The binder covers a largely helical surface of a YdcH family protein from Roseobacteraceae, where a patch of leucines and tyrosines lies among arginines and a lysine. It is a 77-residue minibinder whose two helices run along this surface. Nothing here is measured in a lab: the structures are computed, and each outcome is a prediction of how good the interface is.

Target: MTTMPARLRTGLPSKVAQLRRRRQQLAEQINTELRRPAPCGVALKRLKRQRLRLKDQIAYYSALLANSERSRKPVSAS

Starting binder: NGPDDEEAEEAISLLLLYIPGLLREIFYTIEDIIDILENSPDDPDAGEEIEDYIEQIQELVQQIIRALEEIAEILSQ

At the start, the binder's first helix makes most of the contacts. Its Leu14, Leu15, Leu17 and Tyr18 meet the target's nonpolar patch, while its Glu25, Glu31, Asp32 and Asp35 pair with positive charges. Every change below is to the binder, and each mutant is built on and compared with the best design so far.

The first mutant has lysine in place of Glu25 and serine in place of Asn39, and it is predicted to bind far worse. No reliable binding pose emerges. Glu25 forms a salt bridge with the target's Lys15 and a hydrogen bond with its Tyr61, so lysine plausibly turns attraction into repulsion. Asn39 only grazes target Val42.

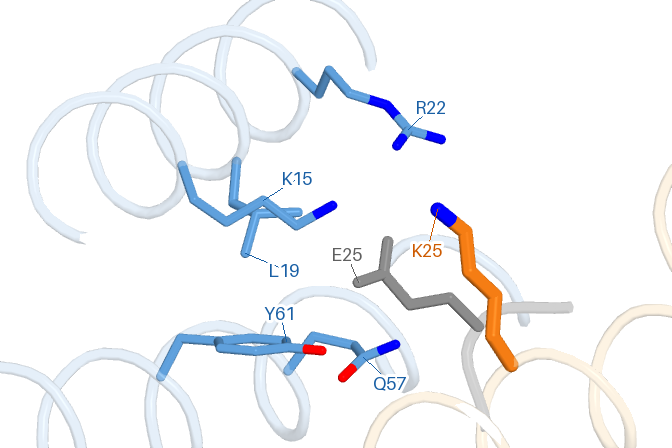
Lysine in place of Glu25 near target Lys15 and Tyr61, with the old side chain gray, the new one orange and target residues blue. The close-ups each come from a single predicted structure, whose polar contacts are dashed; the discussion ignores those that don't recur across predictions.

Tryptophan in place of Gly21, with glutamate in place of Tyr28, also scores far below the start, leaving the pose uncertain. Gly21 hydrogen bonds through its backbone to target Tyr61, an approach that may leave no room for a side chain. Tyr28 lies against target Arg53 and Gln57, so losing its ring could matter too.

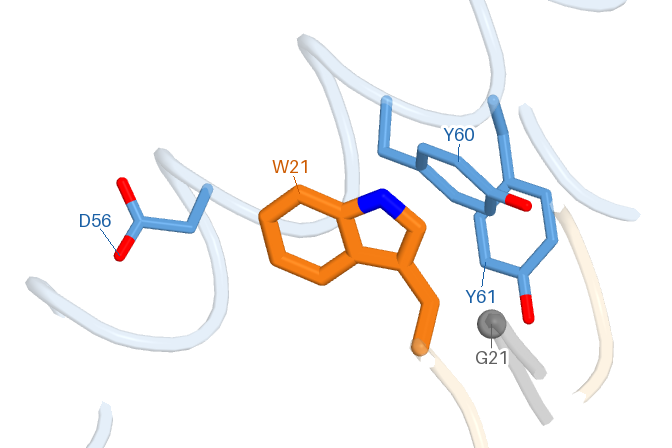
Tryptophan in place of Gly21, with target Asp56, Tyr60 and Tyr61.

With phenylalanine in place of Tyr18 and methionine in place of Glu25, the mutant is expected to be a much weaker binder. The prediction settles on no clear arrangement. Phenylalanine retains the ring that meets target Leu12 and Tyr61, while methionine cannot replace the salt bridge to target Lys15.

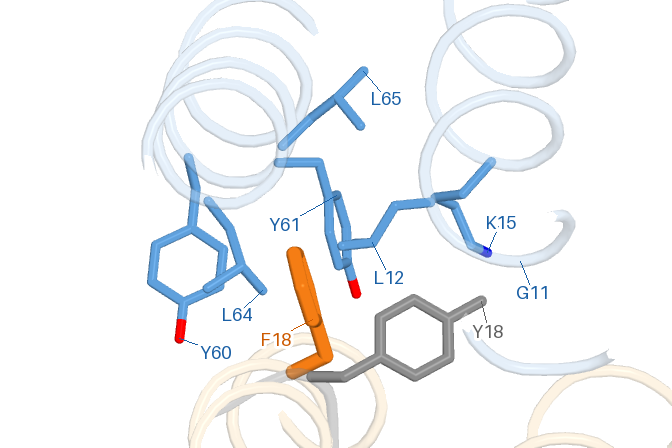
Phenylalanine in place of Tyr18, laid onto the earlier pose beside target Leu12, Lys15 and Tyr61.

Pairing phenylalanine in place of Tyr18 with tyrosine in place of Glu25 comes out far behind in the prediction. Phe18 still meets target Leu12 and Tyr61 and adds Leu8. Tyr25 rests on target Gln57 without either of the glutamate's polar bonds, and binder Leu14 and Tyr28 lose some packing, which suggests the larger ring disturbs the fit.

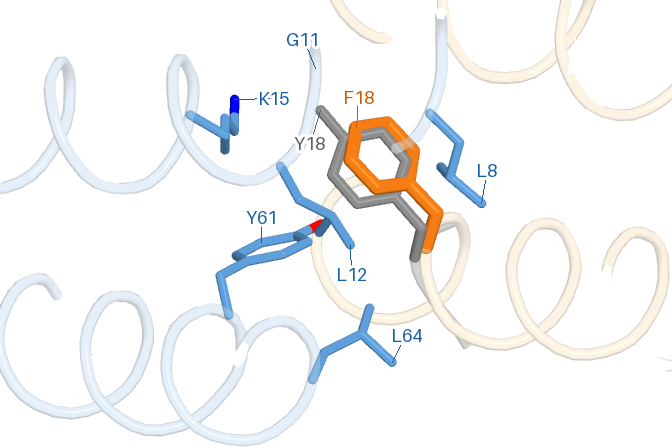
Phenylalanine in place of Tyr18, among target Leu8, Leu12, Tyr61 and Leu64.

Phenylalanine in place of Tyr18, now with serine in place of Ile36, is predicted to bind worse. Phe18 sits well among the target's Leu8, Leu12, Tyr61 and Leu64. Serine gives up a marginal contact with target Arg46, and two bonds disappear: binder Asp32 to target Arg49, and binder Tyr53 to target Gln50. The trouble may lie at that polar end.

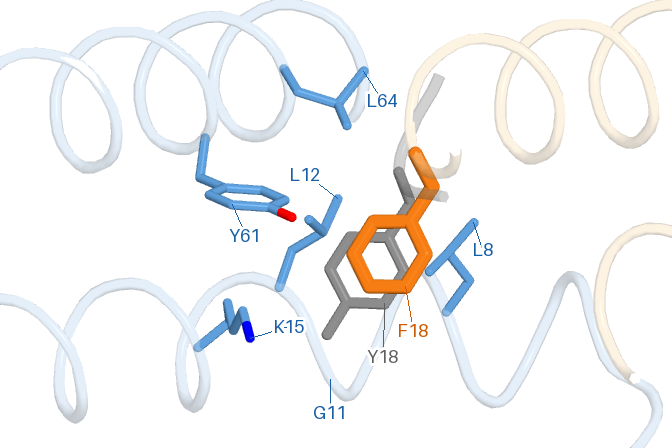
Phenylalanine in place of Tyr18, with target Leu8, Leu12, Lys15 and Leu64 around it.

Arginine in place of Leu17 and leucine in place of Asp32 leave predicted binding about the same. Arg17 keeps the backbone bond to target Tyr60 and the packing against Leu64, presumably using its hydrocarbon stem. Leu32 trades salt bridges with target Arg49 and Arg53 for packing against Arg46 and Gln50, so those bridges appear replaceable.

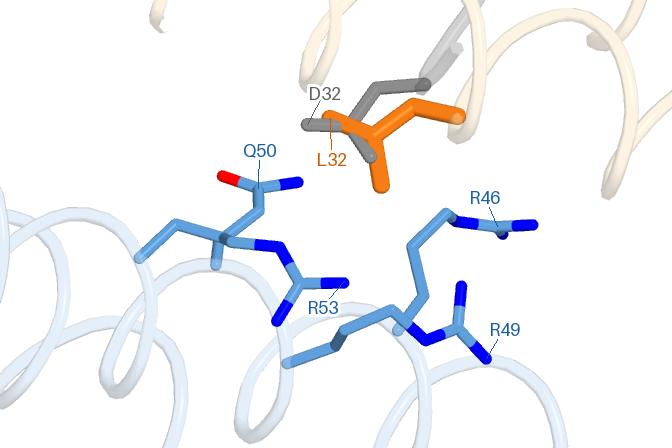
Leucine in place of Asp32, facing target Arg46, Arg49, Gln50 and Arg53.

A mutant with glutamine in place of Glu25 and isoleucine in place of Leu60 scores far below the start. It has no dependable pose. Glutamine keeps the glutamate's shape but drops the charge that pairs with target Lys15, perhaps with nothing gained in return. Leu60 only brushes that lysine, though its replacement may share the blame.

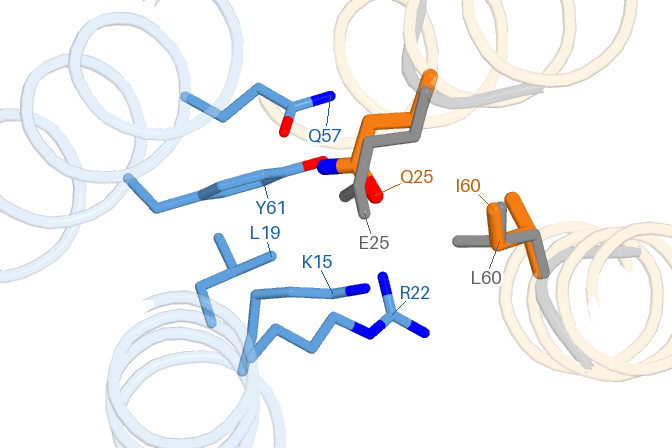
Glutamine in place of Glu25 and isoleucine in place of Leu60, laid onto the earlier pose near target Lys15 and Tyr61.

Valine in place of Gly21 and isoleucine in place of Glu73 are predicted to destabilize the complex severely. The binder's placement becomes uncertain. Since Glu73 has no lasting contact with the target, the likelier cause is branched valine crowding target Tyr60 and Tyr61.

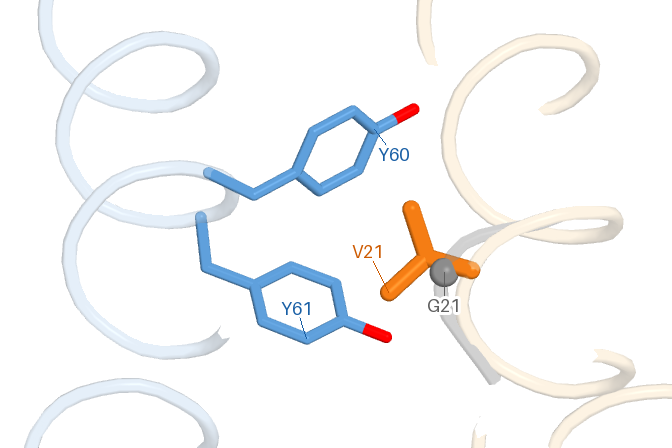
Valine in place of Gly21, laid onto the earlier pose beside target Tyr60 and Tyr61.

Isoleucine in place of Glu10, with serine in place of Gly21, is expected to give a far weaker binder. Again no trustworthy pose is found. Glu10 makes only glancing contact with target Ser71, which hints that even a side chain as small as serine is too much at position 21.

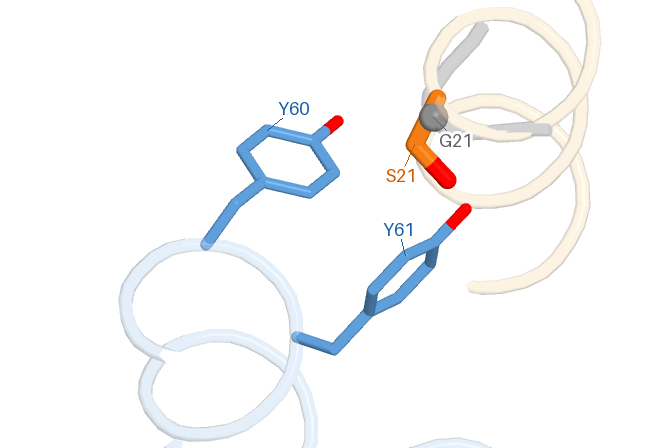
Serine in place of Gly21, laid onto the earlier pose beside target Tyr60 and Tyr61.

Glutamate in place of Gln56 and valine in place of Arg66 come out ahead in the prediction. Neither new residue holds a steady target contact. However, Arg66 lay against target Arg7, so its removal may relieve repulsion, and Glu56 adds negative charge opposite a positive surface. Binder Gly21 and Arg24 also gain contacts with target Gln57. Both changes enter the best design so far.

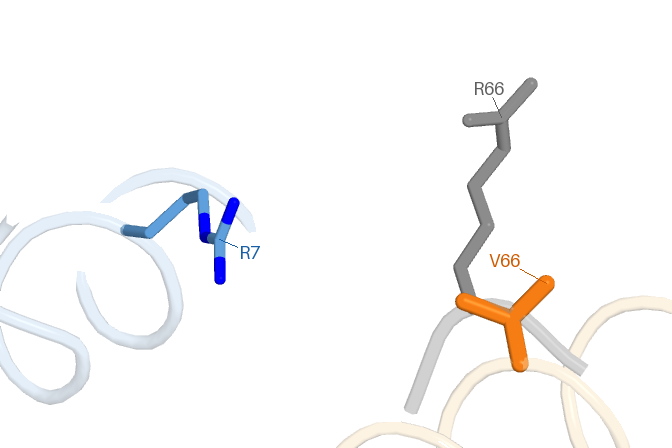
Valine in place of Arg66, near target Arg7.

With phenylalanine in place of Tyr18 and glutamate in place of Gln63, the mutant scores level with the best design so far. Phe18 keeps target Leu12 and Tyr61, exchanging Lys15 for Arg7 and Leu64. Glu63, where glutamine hardly reached the target, forms salt bridges with its Arg7 and Lys15. These bring no net gain, possibly offset by binder Leu14 leaving target Leu64, and neither change is kept.

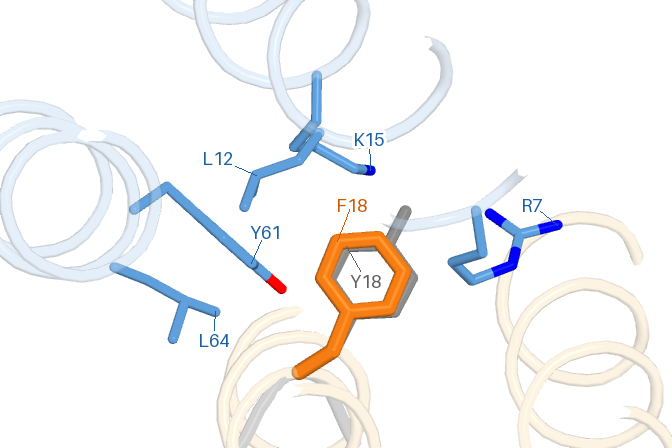
Phenylalanine in place of Tyr18, with target Arg7, Leu12, Tyr61 and Leu64.

Threonine in place of Gly21 and tryptophan in place of Tyr53 are predicted to make binding far worse. No convincing pose remains. Gly21 now bonds through its backbone to both Gln57 and Tyr61 of the target, and threonine probably obstructs that approach. Tryptophan also removes the hydroxyl available to bond with target Gln50.

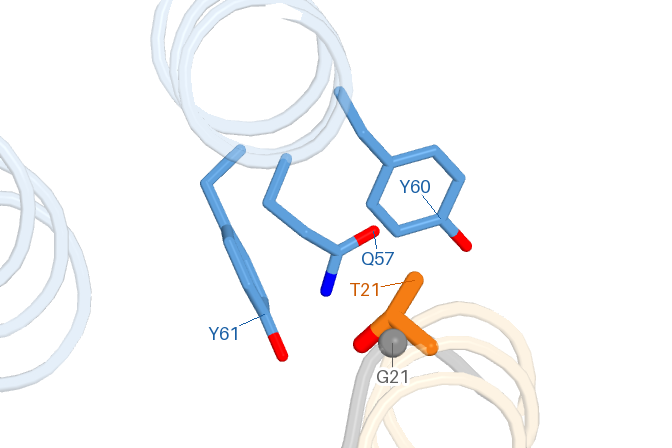
Threonine in place of Gly21, laid onto the earlier pose beside target Gln57, Tyr60 and Tyr61.

Tyrosine in place of Glu25, with histidine in place of Tyr28, falls far behind in the prediction. The binder shifts. Tyr25 hydrogen bonds to target Arg22 and lies against Arg53 and Gln57, abandoning Lys15 and Tyr61, while His28 retains only packing against target Arg53. Binder Glu31 loses its salt bridge to that arginine, so the new contacts seem to cost more than they return.

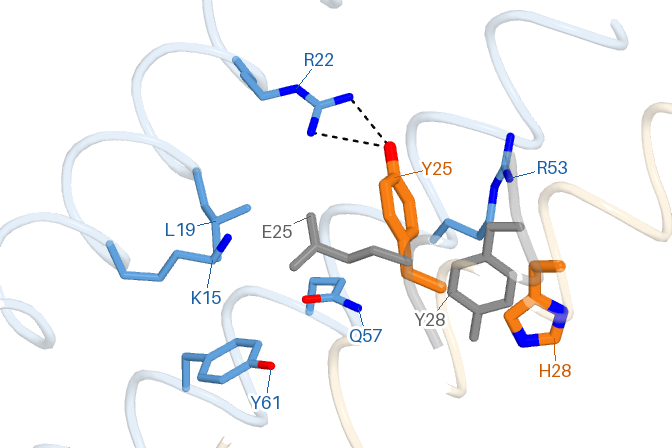
Tyrosine in place of Glu25 and histidine in place of Tyr28, with target Lys15, Arg22, Arg53 and Gln57.

Combining threonine in place of Gly21 with tyrosine in place of Glu25 scores far below the best design so far. The pose is unresolved. Both changes add bulk where the helix passes target Gln57 and Tyr61, and each has already appeared in a poorly scoring mutant.

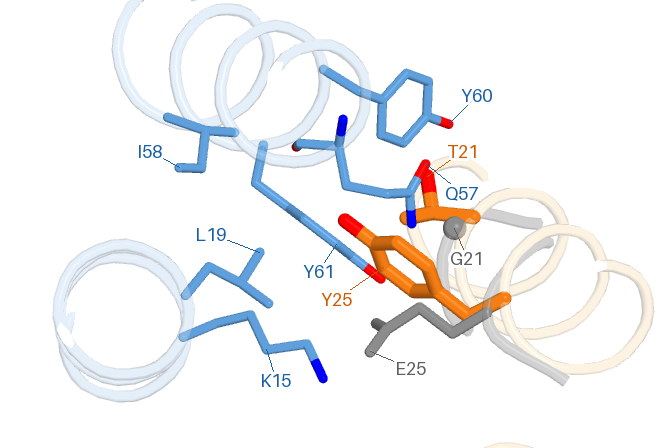
Tyrosine in place of Glu25 and threonine in place of Gly21, laid onto the earlier pose near target Lys15, Gln57 and Tyr61.

Phenylalanine in place of Ala11 and glutamine in place of Tyr28 make for a weaker expected binder. Phe11 reaches target Pro5, but Gln28, while holding on to target Arg53, loses the ring's contact with Gln57. Binder Arg24, Asp32 and Ser40 each lose a contact too, suggesting that Tyr28 helps seat this stretch.

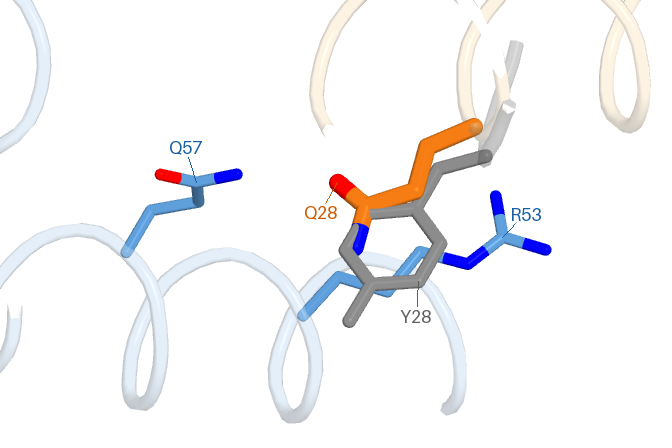
Glutamine in place of Tyr28, beside target Arg53 and Gln57.

Arginine in place of Pro20 and glutamate in place of Val66 are predicted to stabilize the complex. Glu66 forms a salt bridge with target Arg7, which valine did not engage, and binder Ala11 and Leu15 gain packing nearby. Arg20, like the proline, scarcely meets target Tyr60, although removing a proline may steady the helix. Either could account for the gain, and both are carried forward.

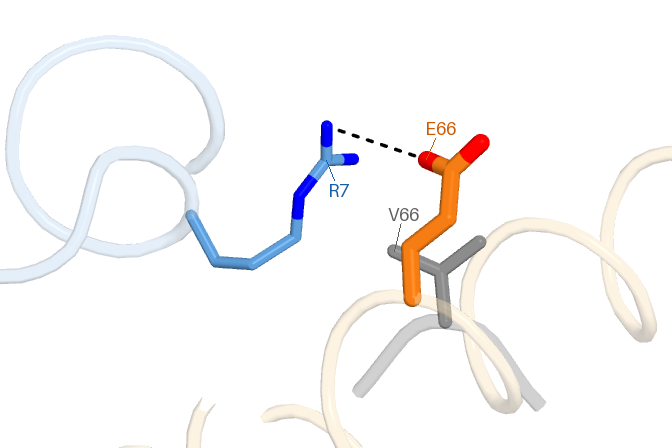
Glutamate in place of Val66, facing target Arg7.

A mutant with glutamate in place of Asp32 and proline in place of Glu66 is predicted to bind about as well as the best design so far. Glu32 preserves the salt bridges to target Arg49 and Arg53. Pro66 merely rests against target Arg7, so the bridge there looks dispensable in this setting. Neither change is adopted.

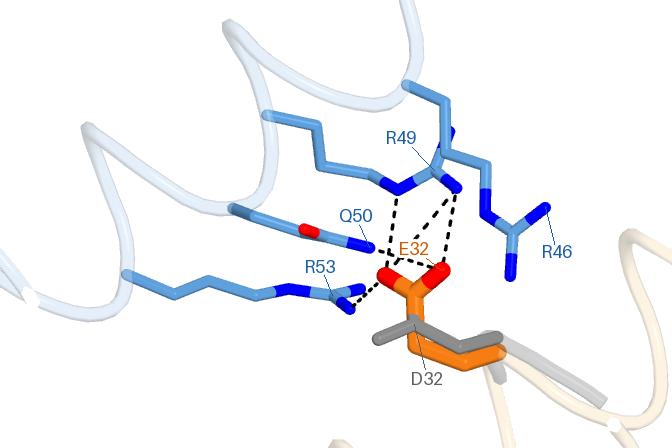
Glutamate in place of Asp32, with target Arg46, Arg49, Gln50 and Arg53.

Tryptophan in place of Glu31 and lysine in place of Ser40 score below the best design so far. Trp31 hardly contacts target Arg53, with which the glutamate formed a salt bridge. Lys40, in the binder's loop, replaces a hydrogen bond to target Arg46 with a nearby like charge. Both changes plausibly suit this arginine-rich end poorly.

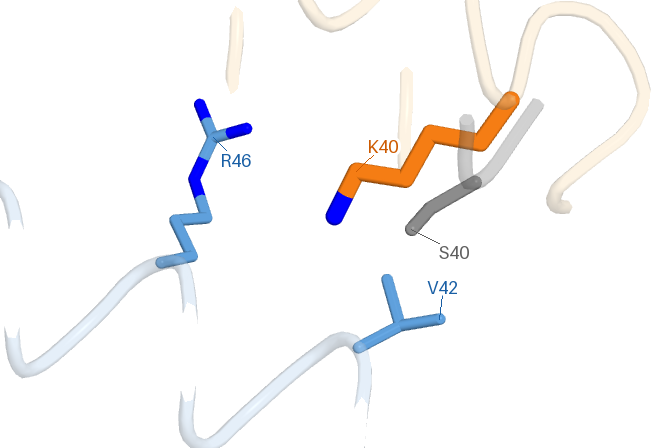
Lysine in place of Ser40, near target Val42 and Arg46.

With leucine in place of Glu25 and threonine in place of Ala67, the mutant is predicted to bind better. Leu25 gives up the bonds to target Lys15 and Tyr61 and packs against Gln57, while Thr67 turns simple contact with target Arg7 into a hydrogen bond. Binder Tyr18 and Gln63 now engage target Lys15, perhaps covering for the glutamate. Position 25 therefore need not be charged, though the contacts do not explain why leucine fares so differently from methionine, which had another partner change and background. Both changes are kept.

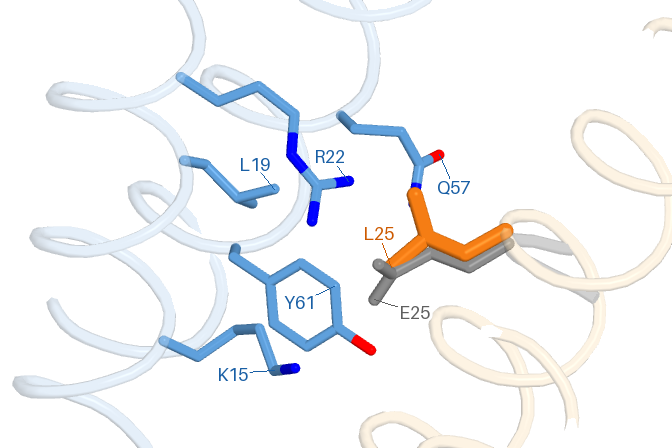
Leucine in place of Glu25, with target Lys15, Gln57 and Tyr61.

This mutant is the best overall. It carries Arg20, Leu25, Glu56, Glu66 and Thr67, has a confidently modelled interface, and is expected to be a far stronger binder than the start.

Final binder: NGPDDEEAEEAISLLLLYIRGLLRLIFYTIEDIIDILENSPDDPDAGEEIEDYIEEIQELVQQIIETLEEIAEILSQ

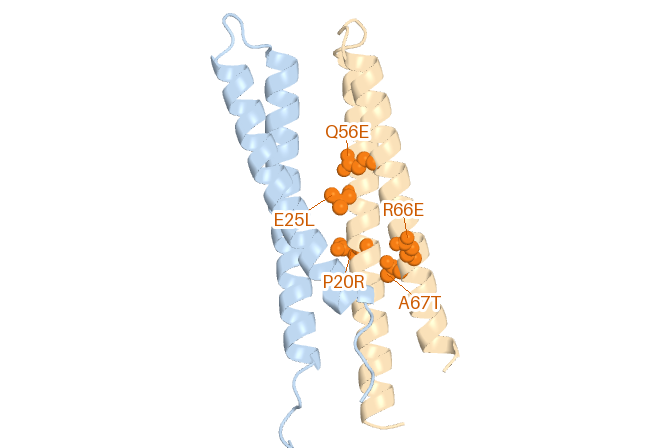
The final complex, with the target pale blue, the binder pale orange and side chains that differ from the start as orange spheres.

Because the changes come in pairs, single preferences remain inferences. The predictions favor a nonpolar face on the first helix, with binder Leu14, Leu15 and an aromatic ring at 18 covering the target's Leu8, Leu12, Tyr61 and Leu64. They favor glycine at binder position 21, where every replacement tried accompanies a lost pose, and tyrosine at 28 against target Arg53 and Gln57. Position 25 is selective: glutamate serves, as does leucine alongside Thr67, while mutants with lysine, glutamine, methionine or tyrosine all score far lower.

Around this core, the predictions favor acidic or hydrogen-bonding partners for the target's positive charges. Binder Glu31, Asp32, Asp35 and Ser40 face target Arg46, Arg49 and Arg53; binder Glu56 and Gln63 meet target Arg22 and Lys15; and binder Glu66, Thr67 and Glu70 surround target Arg7. Positions 17, 32 and 66 tolerate some variety, and extra salt bridges do not always help. The main things to avoid are any side chain at 21, a bulky ring at 25, loss of the tyrosine at 28, and positive charges facing the target's Arg7, Lys15 or Arg46.